Mutating a minibinder against a Methanobacteriaceae protein

The target is a predicted transcriptional regulator from Methanobacteriaceae, or possibly one domain of it. The binder's site combines a helical surface with strands and their connecting loop.

Target sequence: MKSECACPIDKAVVLFNKKWTIQLIRDMFFGKKQFKEFQEDKPDLSNKVLSQRLKELENNGLVEKKVLNTTPISSEYHLTEYGKKLNRVIYELAVFILDESDFVEYKDEEVKNQIKNNFKQALNI

Starting binder, 89 residues: SNVMSPEIKAKLAEIKREAEAAHAESKNPEEKKKLEQLIALADDLMAAKDKDDAKAHVYEYLLIMEDRPEHLNPTVLKILAKLSEVLAD

Structure prediction before any mutation:
């Protein structure tokens, strides 16, 4: 069987393997909605790449664009009900790094717990 | 550089005047409405903090309009292309 019986992880890779995709989903859980907001903490995220990622997320049904009646016209980007189901995926990615890695910035238990609580709240877990 | 130079602002003002002239000549209500959007966009570009800020305005506009080919208008597309190209350098 060619790709007809592809592993579910292969499907997930197609959705998430590009730089910035997971970070944009995280940002939307944390309340960012507008094009410029996504760039505020990402100096290497170009307008072209951001445009491509948002378009891909919309095409995959994870994000919807809500066009605002402004002049000039503007938009907000929101997780769909399907996209919101990624909350636990985002959480488990964070927890794996916090609990199982040796990165020095996460060795302090109070720092770890604060980060976990911030994610739980943003992700509604 | 990332600076919104006087030369770039002057080019944006010229393109804005072109959009205003097209707006005044247009008898198509849909075209006039889209030209009003481009006139407002040109103002936002001239007021932008730097070229990256201005480019973000253009890219957001393109994302909204790019997927609407039935709304494509040669006059509107020409002016939008000029706005985008001024920032590209």
């Amino acid at each position: 069987m060619k790709s007809e019986c592809a592993c579910p992880i292969d499907k997930a890779v197609v959705l998430f393997n590009k730089k910035w995709t997971i970070q944009l989903i995280r940002d939307m859980f944390f309340g960012k909605k507008q094009f410029k907001e996504f760039q505020e903490d990402k100096p290497d995220l170009s307008n072209k790449v951001l445009s491509q990622r948002l378009k891909e997320l919309e095409n995959n049904g994870l994000v919807e664009k809500k066009v605002l009646n402004t002049t000039p016209i503007s938009s907000e980007y929101h997780l769909t009900e399907y996209g919101k189901k990624l909350n636990r995926v985002i959480y488990e990615l964070a927890v794996f790094i916090l609990d199982e890695s040796d990165f020095v910035e996460y060795k302090d238990e109070e720092v770890k717990n604060q980060i976990k609580n911030n994610f739980k709240q943003a992700l509604n877990i | 550089s990332n600076v919104m130079s006087p030369e770039i602002k002057a080019k944006l003002a010229e393109i804005k005047r072109e959009a205003e002239a097209a707006h005044a000549e247009s008898k198509n209500p849909e075209e006039k409405k889209k030209l009003e959007q481009l006139i407002a966009l040109a103002d936002d570009l001239m007021a932008a903090k730097d070229k990256d800020d201005a480019k973000a305005h253009v890219y957001e506009y393109l994302l909204i309009m790019e997927d609407r080919p039935e709304h494509l208008n040669p006059t509107v597309l020409k002016i939008l292309a000029k706005l985008s190209e001024v920032l590209a350098d």

All structures and binding outcomes here were computed, not measured. Each trial was made from, and compared with, the best binder so far, called the working design. Mutations always refer to the binder.

Trial 1. Swapped into the starting design, threonine in place of Ile64 impaired predicted binding. From helix 3, isoleucine had rested against target Val67, Ile73, Ser74 and Ser75. The variant could not be placed reliably, perhaps because threonine offered this patch too little nonpolar surface.

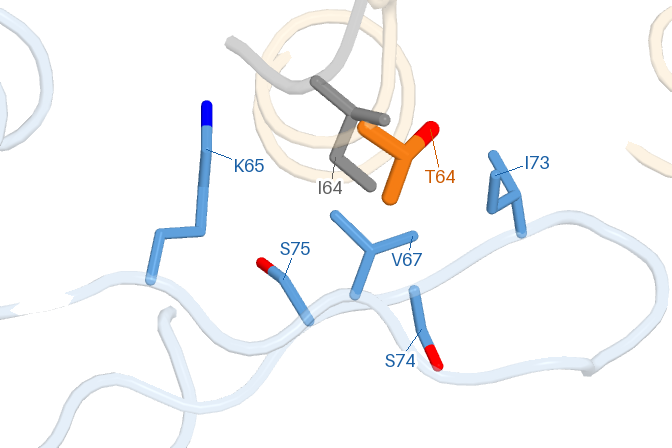
Threonine in place of Ile64, overlaid on the earlier pose near target Val67 and Ile73, with the old side chain gray, the new one orange and target residues blue. Here and below, any dashes link polar atoms that lie close in one sampled model; the text follows the consensus of the predictions, so the two can differ.

Trial 2. With asparagine in place of Glu60, predicted affinity moved downward. This helix 3 glutamate had touched target Phe35 and Ser74 and hydrogen-bonded to the Ser75 backbone. The variant's orientation was uncertain, but a shorter, neutral side chain may have served that bond less well.

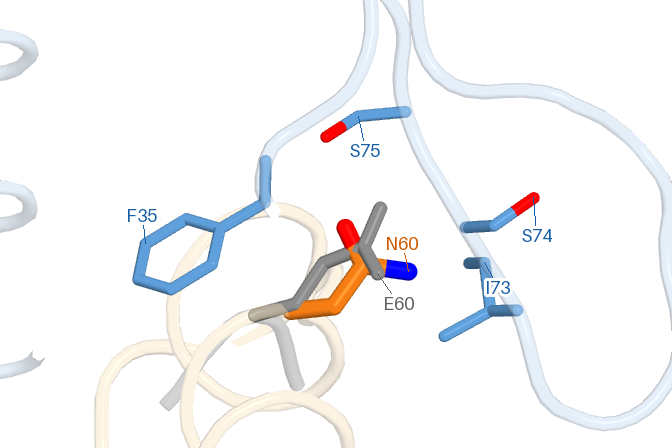
Asparagine in place of Glu60, overlaid on the earlier pose near target Phe35 and Ser75.

Trial 3. For the variant with phenylalanine in place of Ile64, computed binding strength shrank. No dependable arrangement replaced isoleucine's packing around target Val67 and Ile73. Since threonine also lost, the patch probably favored isoleucine's shape as well as its greasiness.

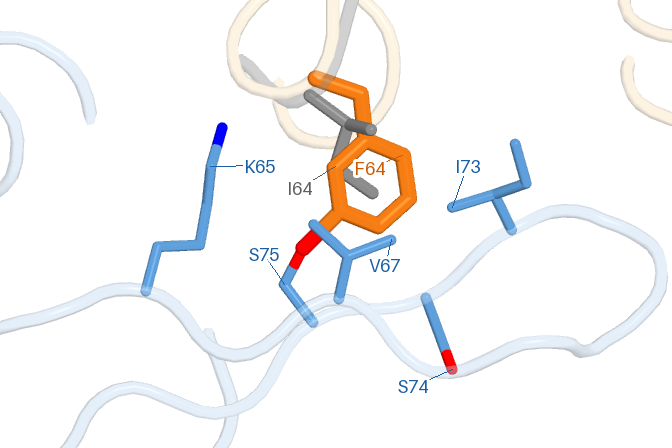
Phenylalanine in place of Ile64, near target Val67 and Ile73.

Trial 4. Histidine in place of Arg68 yielded a binder predicted to be about equivalent to the working design. The loop arginine had only grazed target Val67, and histidine made no lasting contact, so little seemed at stake. The starting design stayed.

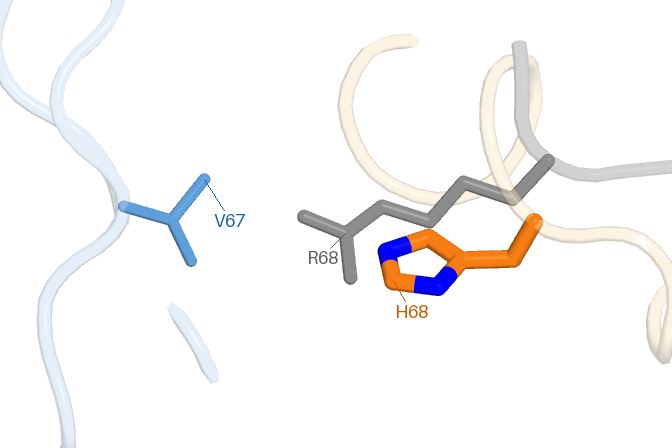
Histidine in place of Arg68, near target Val67.

Trial 5. Glycine in place of Ala40, with alanine in place of Asp53, came out behind in the predictions. Ala40, in helix 2, had leaned on target Thr71 and Pro72, while Asp53, in helix 3, had formed a salt bridge with target Lys36. The complex became uncertain, and neither mutation could be blamed individually.

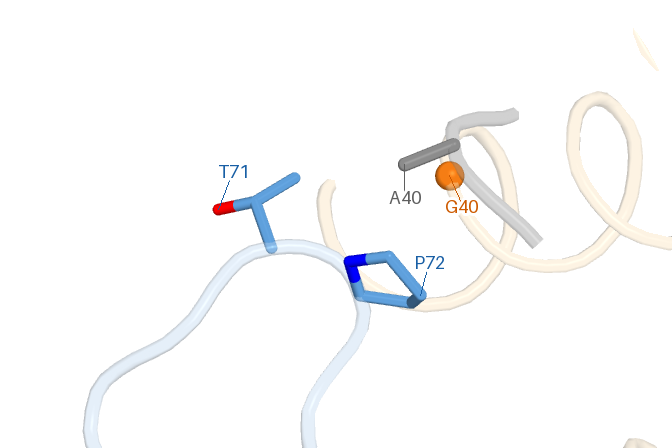
Glycine in place of Ala40, near target Thr71 and Pro72.

Trial 6. With histidine in place of Tyr59, the modelled hold loosened. The helix 3 tyrosine had lain against target Phe35, Asn47 and Lys48. Histidine gave no trustworthy binding geometry, possibly because its smaller, more polar ring covered that surface poorly.

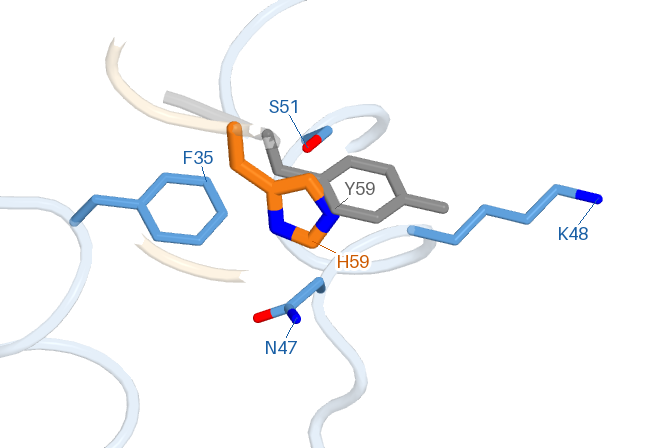
Histidine in place of Tyr59, overlaid on the earlier pose near target Phe35, Asn47 and Lys48.

Trial 7. Tyrosine in place of Lys34 boosted predicted binding and was carried forward. Neither side chain at this helix 2 position consistently touched the target, and binder Glu60 lost contact with target Ser74. The contacts did not explain the gain.

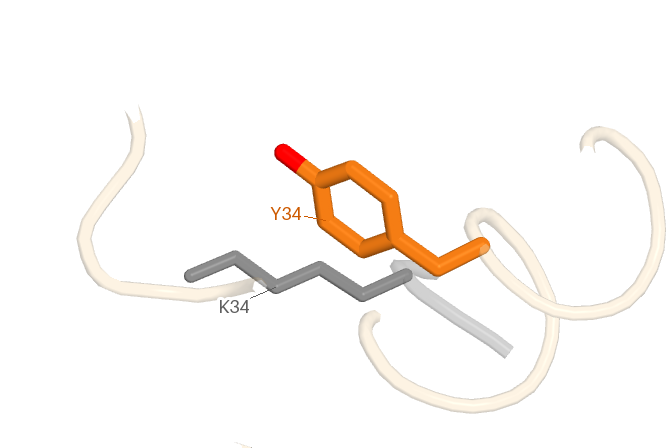
Tyrosine in place of Lys34, with no target residue close enough to draw.

Trial 8. With threonine in place of His57, predicted affinity moved upward, and the mutation was kept. Threonine preserved the hydrogen bond from helix 3 to target Lys36. Binder Gln37 and Tyr61 gained contacts with target Thr71 and Pro72, respectively, while binder Ala56 and Leu63 lost some. The smaller side chain may have let the binder settle toward the target's loop.

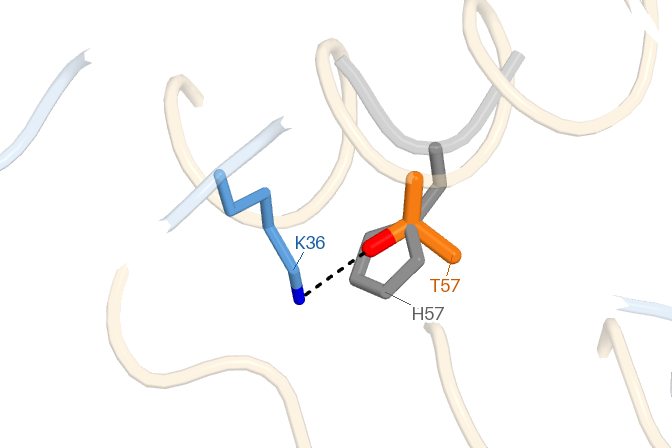
Threonine in place of His57, near target Lys36.

Trial 9. With lysine in place of Glu36, arginine in place of Ala56 and glutamate in place of Ile64, computed binding strength shrank sharply. The originals had brushed target Thr71, met Lys36 and packed around Ile73, respectively. The variant had no convincing placement. Arginine beside a lysine and a charge on a greasy patch were both plausible, unseparated causes.

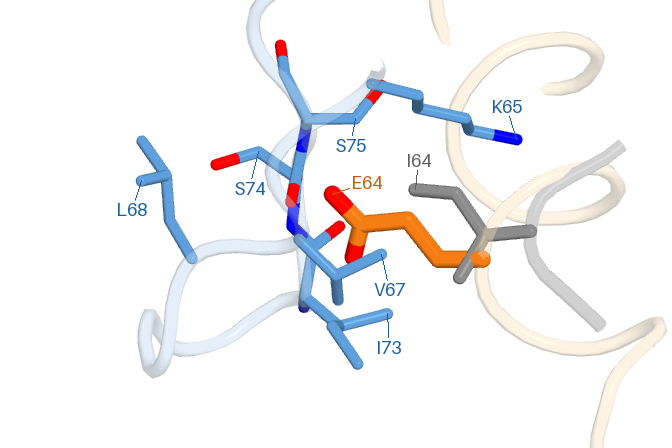
Glutamate in place of Ile64, overlaid on the earlier pose near target Val67 and Ile73.

Trial 10. Aspartate in place of Glu60 yielded a looser predicted binder. It still touched target Phe35 and hydrogen-bonded to Ser75. Binder Ala56 and Leu63 regained contacts, but binder Gln37 lost its hold on target Thr70 and Thr71. Shortening the acid may have shifted the binder slightly.

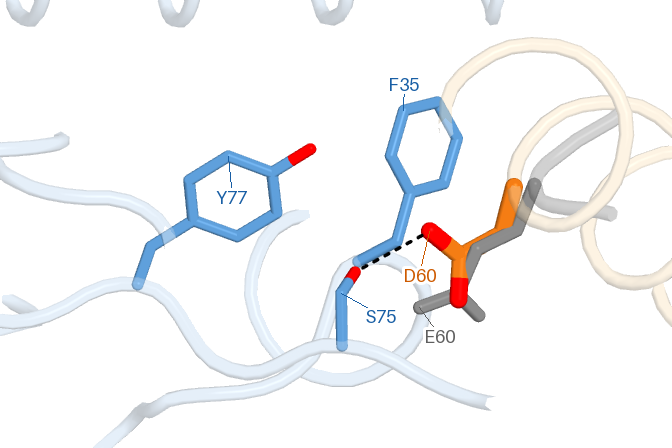
Aspartate in place of Glu60, near target Phe35 and Ser75.

Trial 11. Arginine in place of Met46 came out about level in the predictions and was not kept. Neither residue engaged the target from this helix 2 position. Binder Gln37 lost contacts with target Thr70, Thr71 and Ile73 at no evident cost, so similar losses were a doubtful explanation for trial 10.

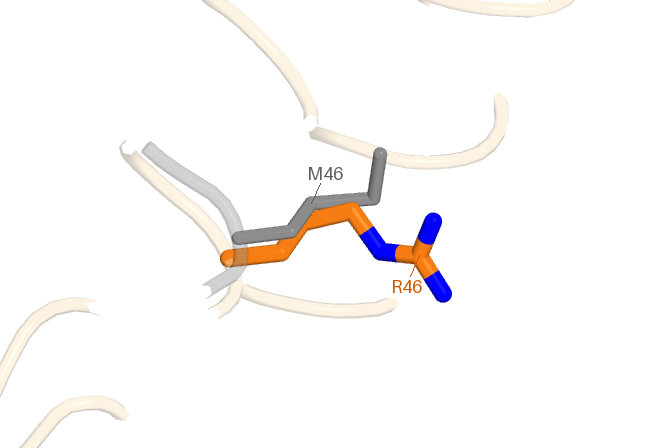
Arginine in place of Met46, with no target residue close enough to draw.

Trial 12. With glycine in place of Asp53 and aspartate in place of Glu60, the modelled hold tightened, and both were kept. Glycine gave up the salt bridge, only skimming target Lys36 and Gln39. Aspartate retained the Phe35 and Ser75 contacts, and binder Ala56 returned to target Phe35. Since Asp60 alone had lost, Gly53 made the difference in this pairing, perhaps by leaving room for helix 3 to settle. It was never tried alone.

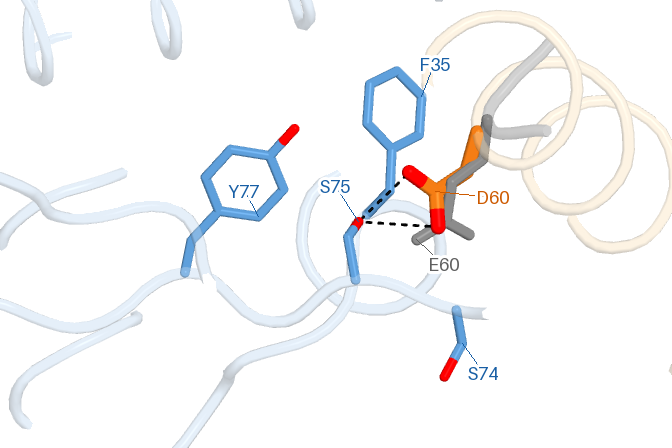
Aspartate in place of Glu60, near target Phe35, Ser75 and Tyr77.

Trial 13. Methionine in place of Leu41, with glutamine in place of Tyr61, severely impaired predicted binding. Leu41, in helix 2, had met target Pro72, and Tyr61, in helix 3, had covered Pro72 and Ile73. The variant could not be positioned with confidence, plausibly because the pair disrupted a nonpolar cradle for the target's loop.

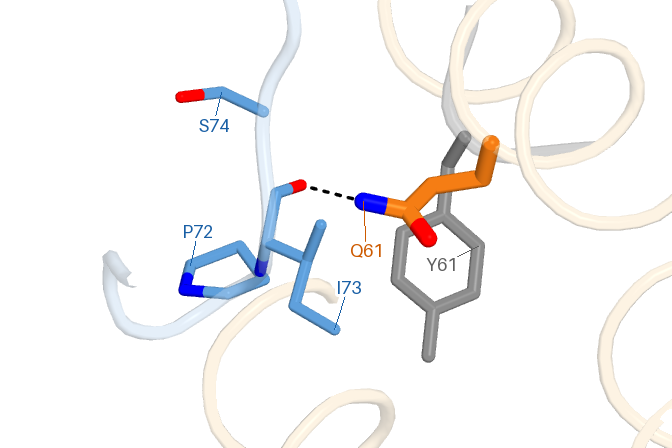
Glutamine in place of Tyr61, near target Pro72 and Ile73.

Trial 14. With leucine in place of Tyr34, asparagine in place of Asp52 and methionine in place of His71, predicted affinity moved upward, and all three were kept. Position 34 still made no regular contact, position 52 in helix 3 still grazed target Gln39, and the loop methionine newly brushed target Ile73. Binder Arg68 now lay against target Val67 and Ile73, and binder Leu63 against Ser51, while binder Ala40 left Pro72. The added packing may have helped, but no single mutation could be credited.

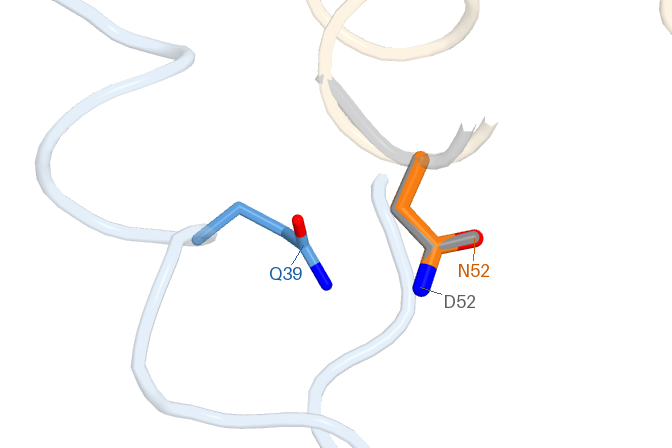
Asparagine in place of Asp52, near target Gln39.

Trial 15. With phenylalanine in place of Leu41 and tryptophan in place of Thr57, computed binding strength shrank greatly. Phenylalanine still met target Pro72, and tryptophan pressed on Lys36, which threonine by now hardly reached. Despite new contacts elsewhere, binder Tyr61 lost Pro72. One or both large rings may have crowded the interface.

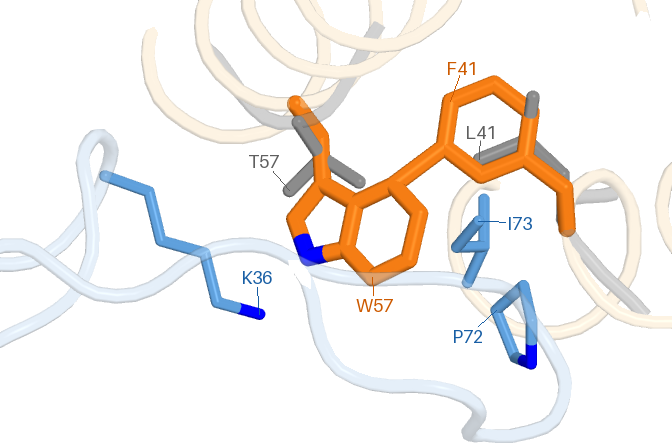
Phenylalanine in place of Leu41 and tryptophan in place of Thr57, near target Pro72 and Lys36.

Trial 16. Valine in place of Ala56, isoleucine in place of Leu63 and tyrosine in place of Arg68 yielded a much looser predicted binder. Valine added target Gln39 to its Phe35 and Lys36 contacts. Isoleucine kept Phe35 and traded Ser51 for a backbone hydrogen bond to Lys65, while tyrosine kept Val67 but lost Ile73. Binder Asp60 also lost its bond to target Ser75, suggesting that the combination had displaced helix 3.

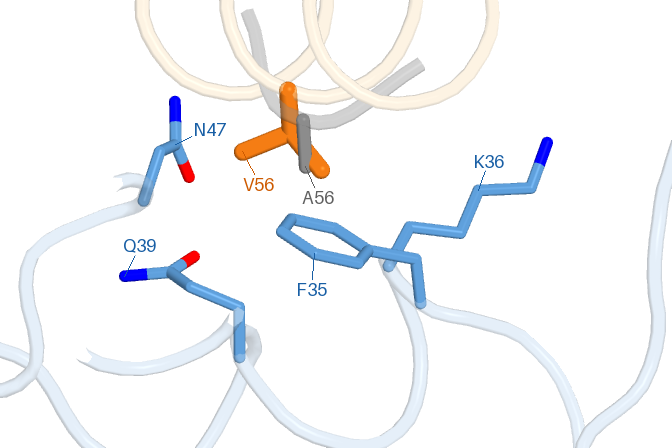
Valine in place of Ala56, near target Phe35, Lys36 and Gln39.

Trial 17. Aspartate in place of Asn28 came out roughly level in the predictions and was not kept. This loop position had no persistent target contact either way, and binder Ala40 regaining target Pro72 brought no clear benefit.

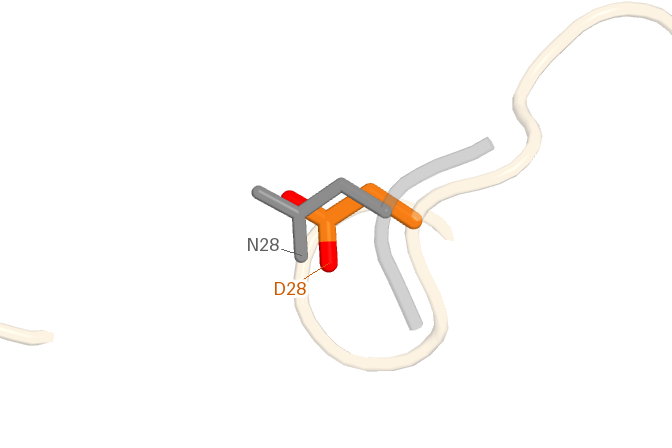
Aspartate in place of Asn28, with no target residue close enough to draw.

Trial 18. With glutamine in place of Leu41 and isoleucine in place of Thr57, the modelled hold loosened. Glutamine still touched target Pro72 and isoleucine leaned on Lys36, but binder Arg68 lost target Ile73. A polar amide beside proline, or a greasier neighbor for lysine, could have been responsible.

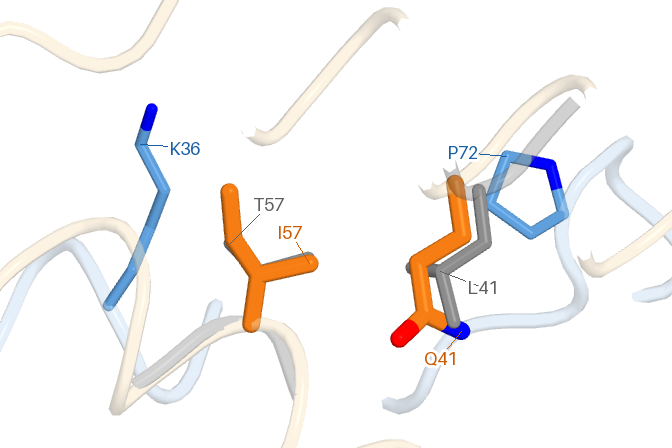
Glutamine in place of Leu41 and isoleucine in place of Thr57, near target Pro72 and Lys36.

The best design overall came from trial 14, with Leu34, Asn52, Gly53, Thr57, Asp60 and Met71. It was predicted to bind far better than the start, with a confidently modelled interface.

Final sequence: SNVMSPEIKAKLAEIKREAEAAHAESKNPEEKKLLEQLIALADDLMAAKDKNGAKATVYDYLLIMEDRPEMLNPTVLKILAKLSEVLAD

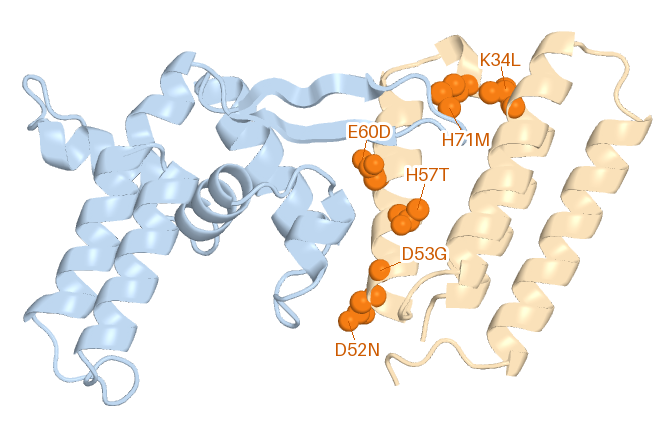
The final complex, with the target pale blue, the binder pale orange and side chains that differ from the start as orange spheres.

The predictions favored close, mostly nonpolar packing on two parts of this target. Around target Pro72 and Ile73, binder Ile64 beat both threonine and phenylalanine. It was supported by Ala40, Leu41 and Tyr61, which were changed only in losing combinations. Binder Gln37 hydrogen-bonded to the Ile73 backbone, and Arg68 covered Val67 and Ile73. Around target Phe35, the favored binder residues were a small Ala56, an aromatic Tyr59, Leu63, and an acid at 60 bonding to target Ser75. Aspartate won there only alongside Gly53.

Near target Lys36, the predictions preferred small, polar threonine at binder position 57, and the salt bridge from 53 was dispensable. They argued against polar replacements for Ile64, neutral asparagine at 60 and histidine at 59. Less certainly, because those mutations came in groups, they disfavored extra bulk at 41, 56 and 57, even when it added contacts.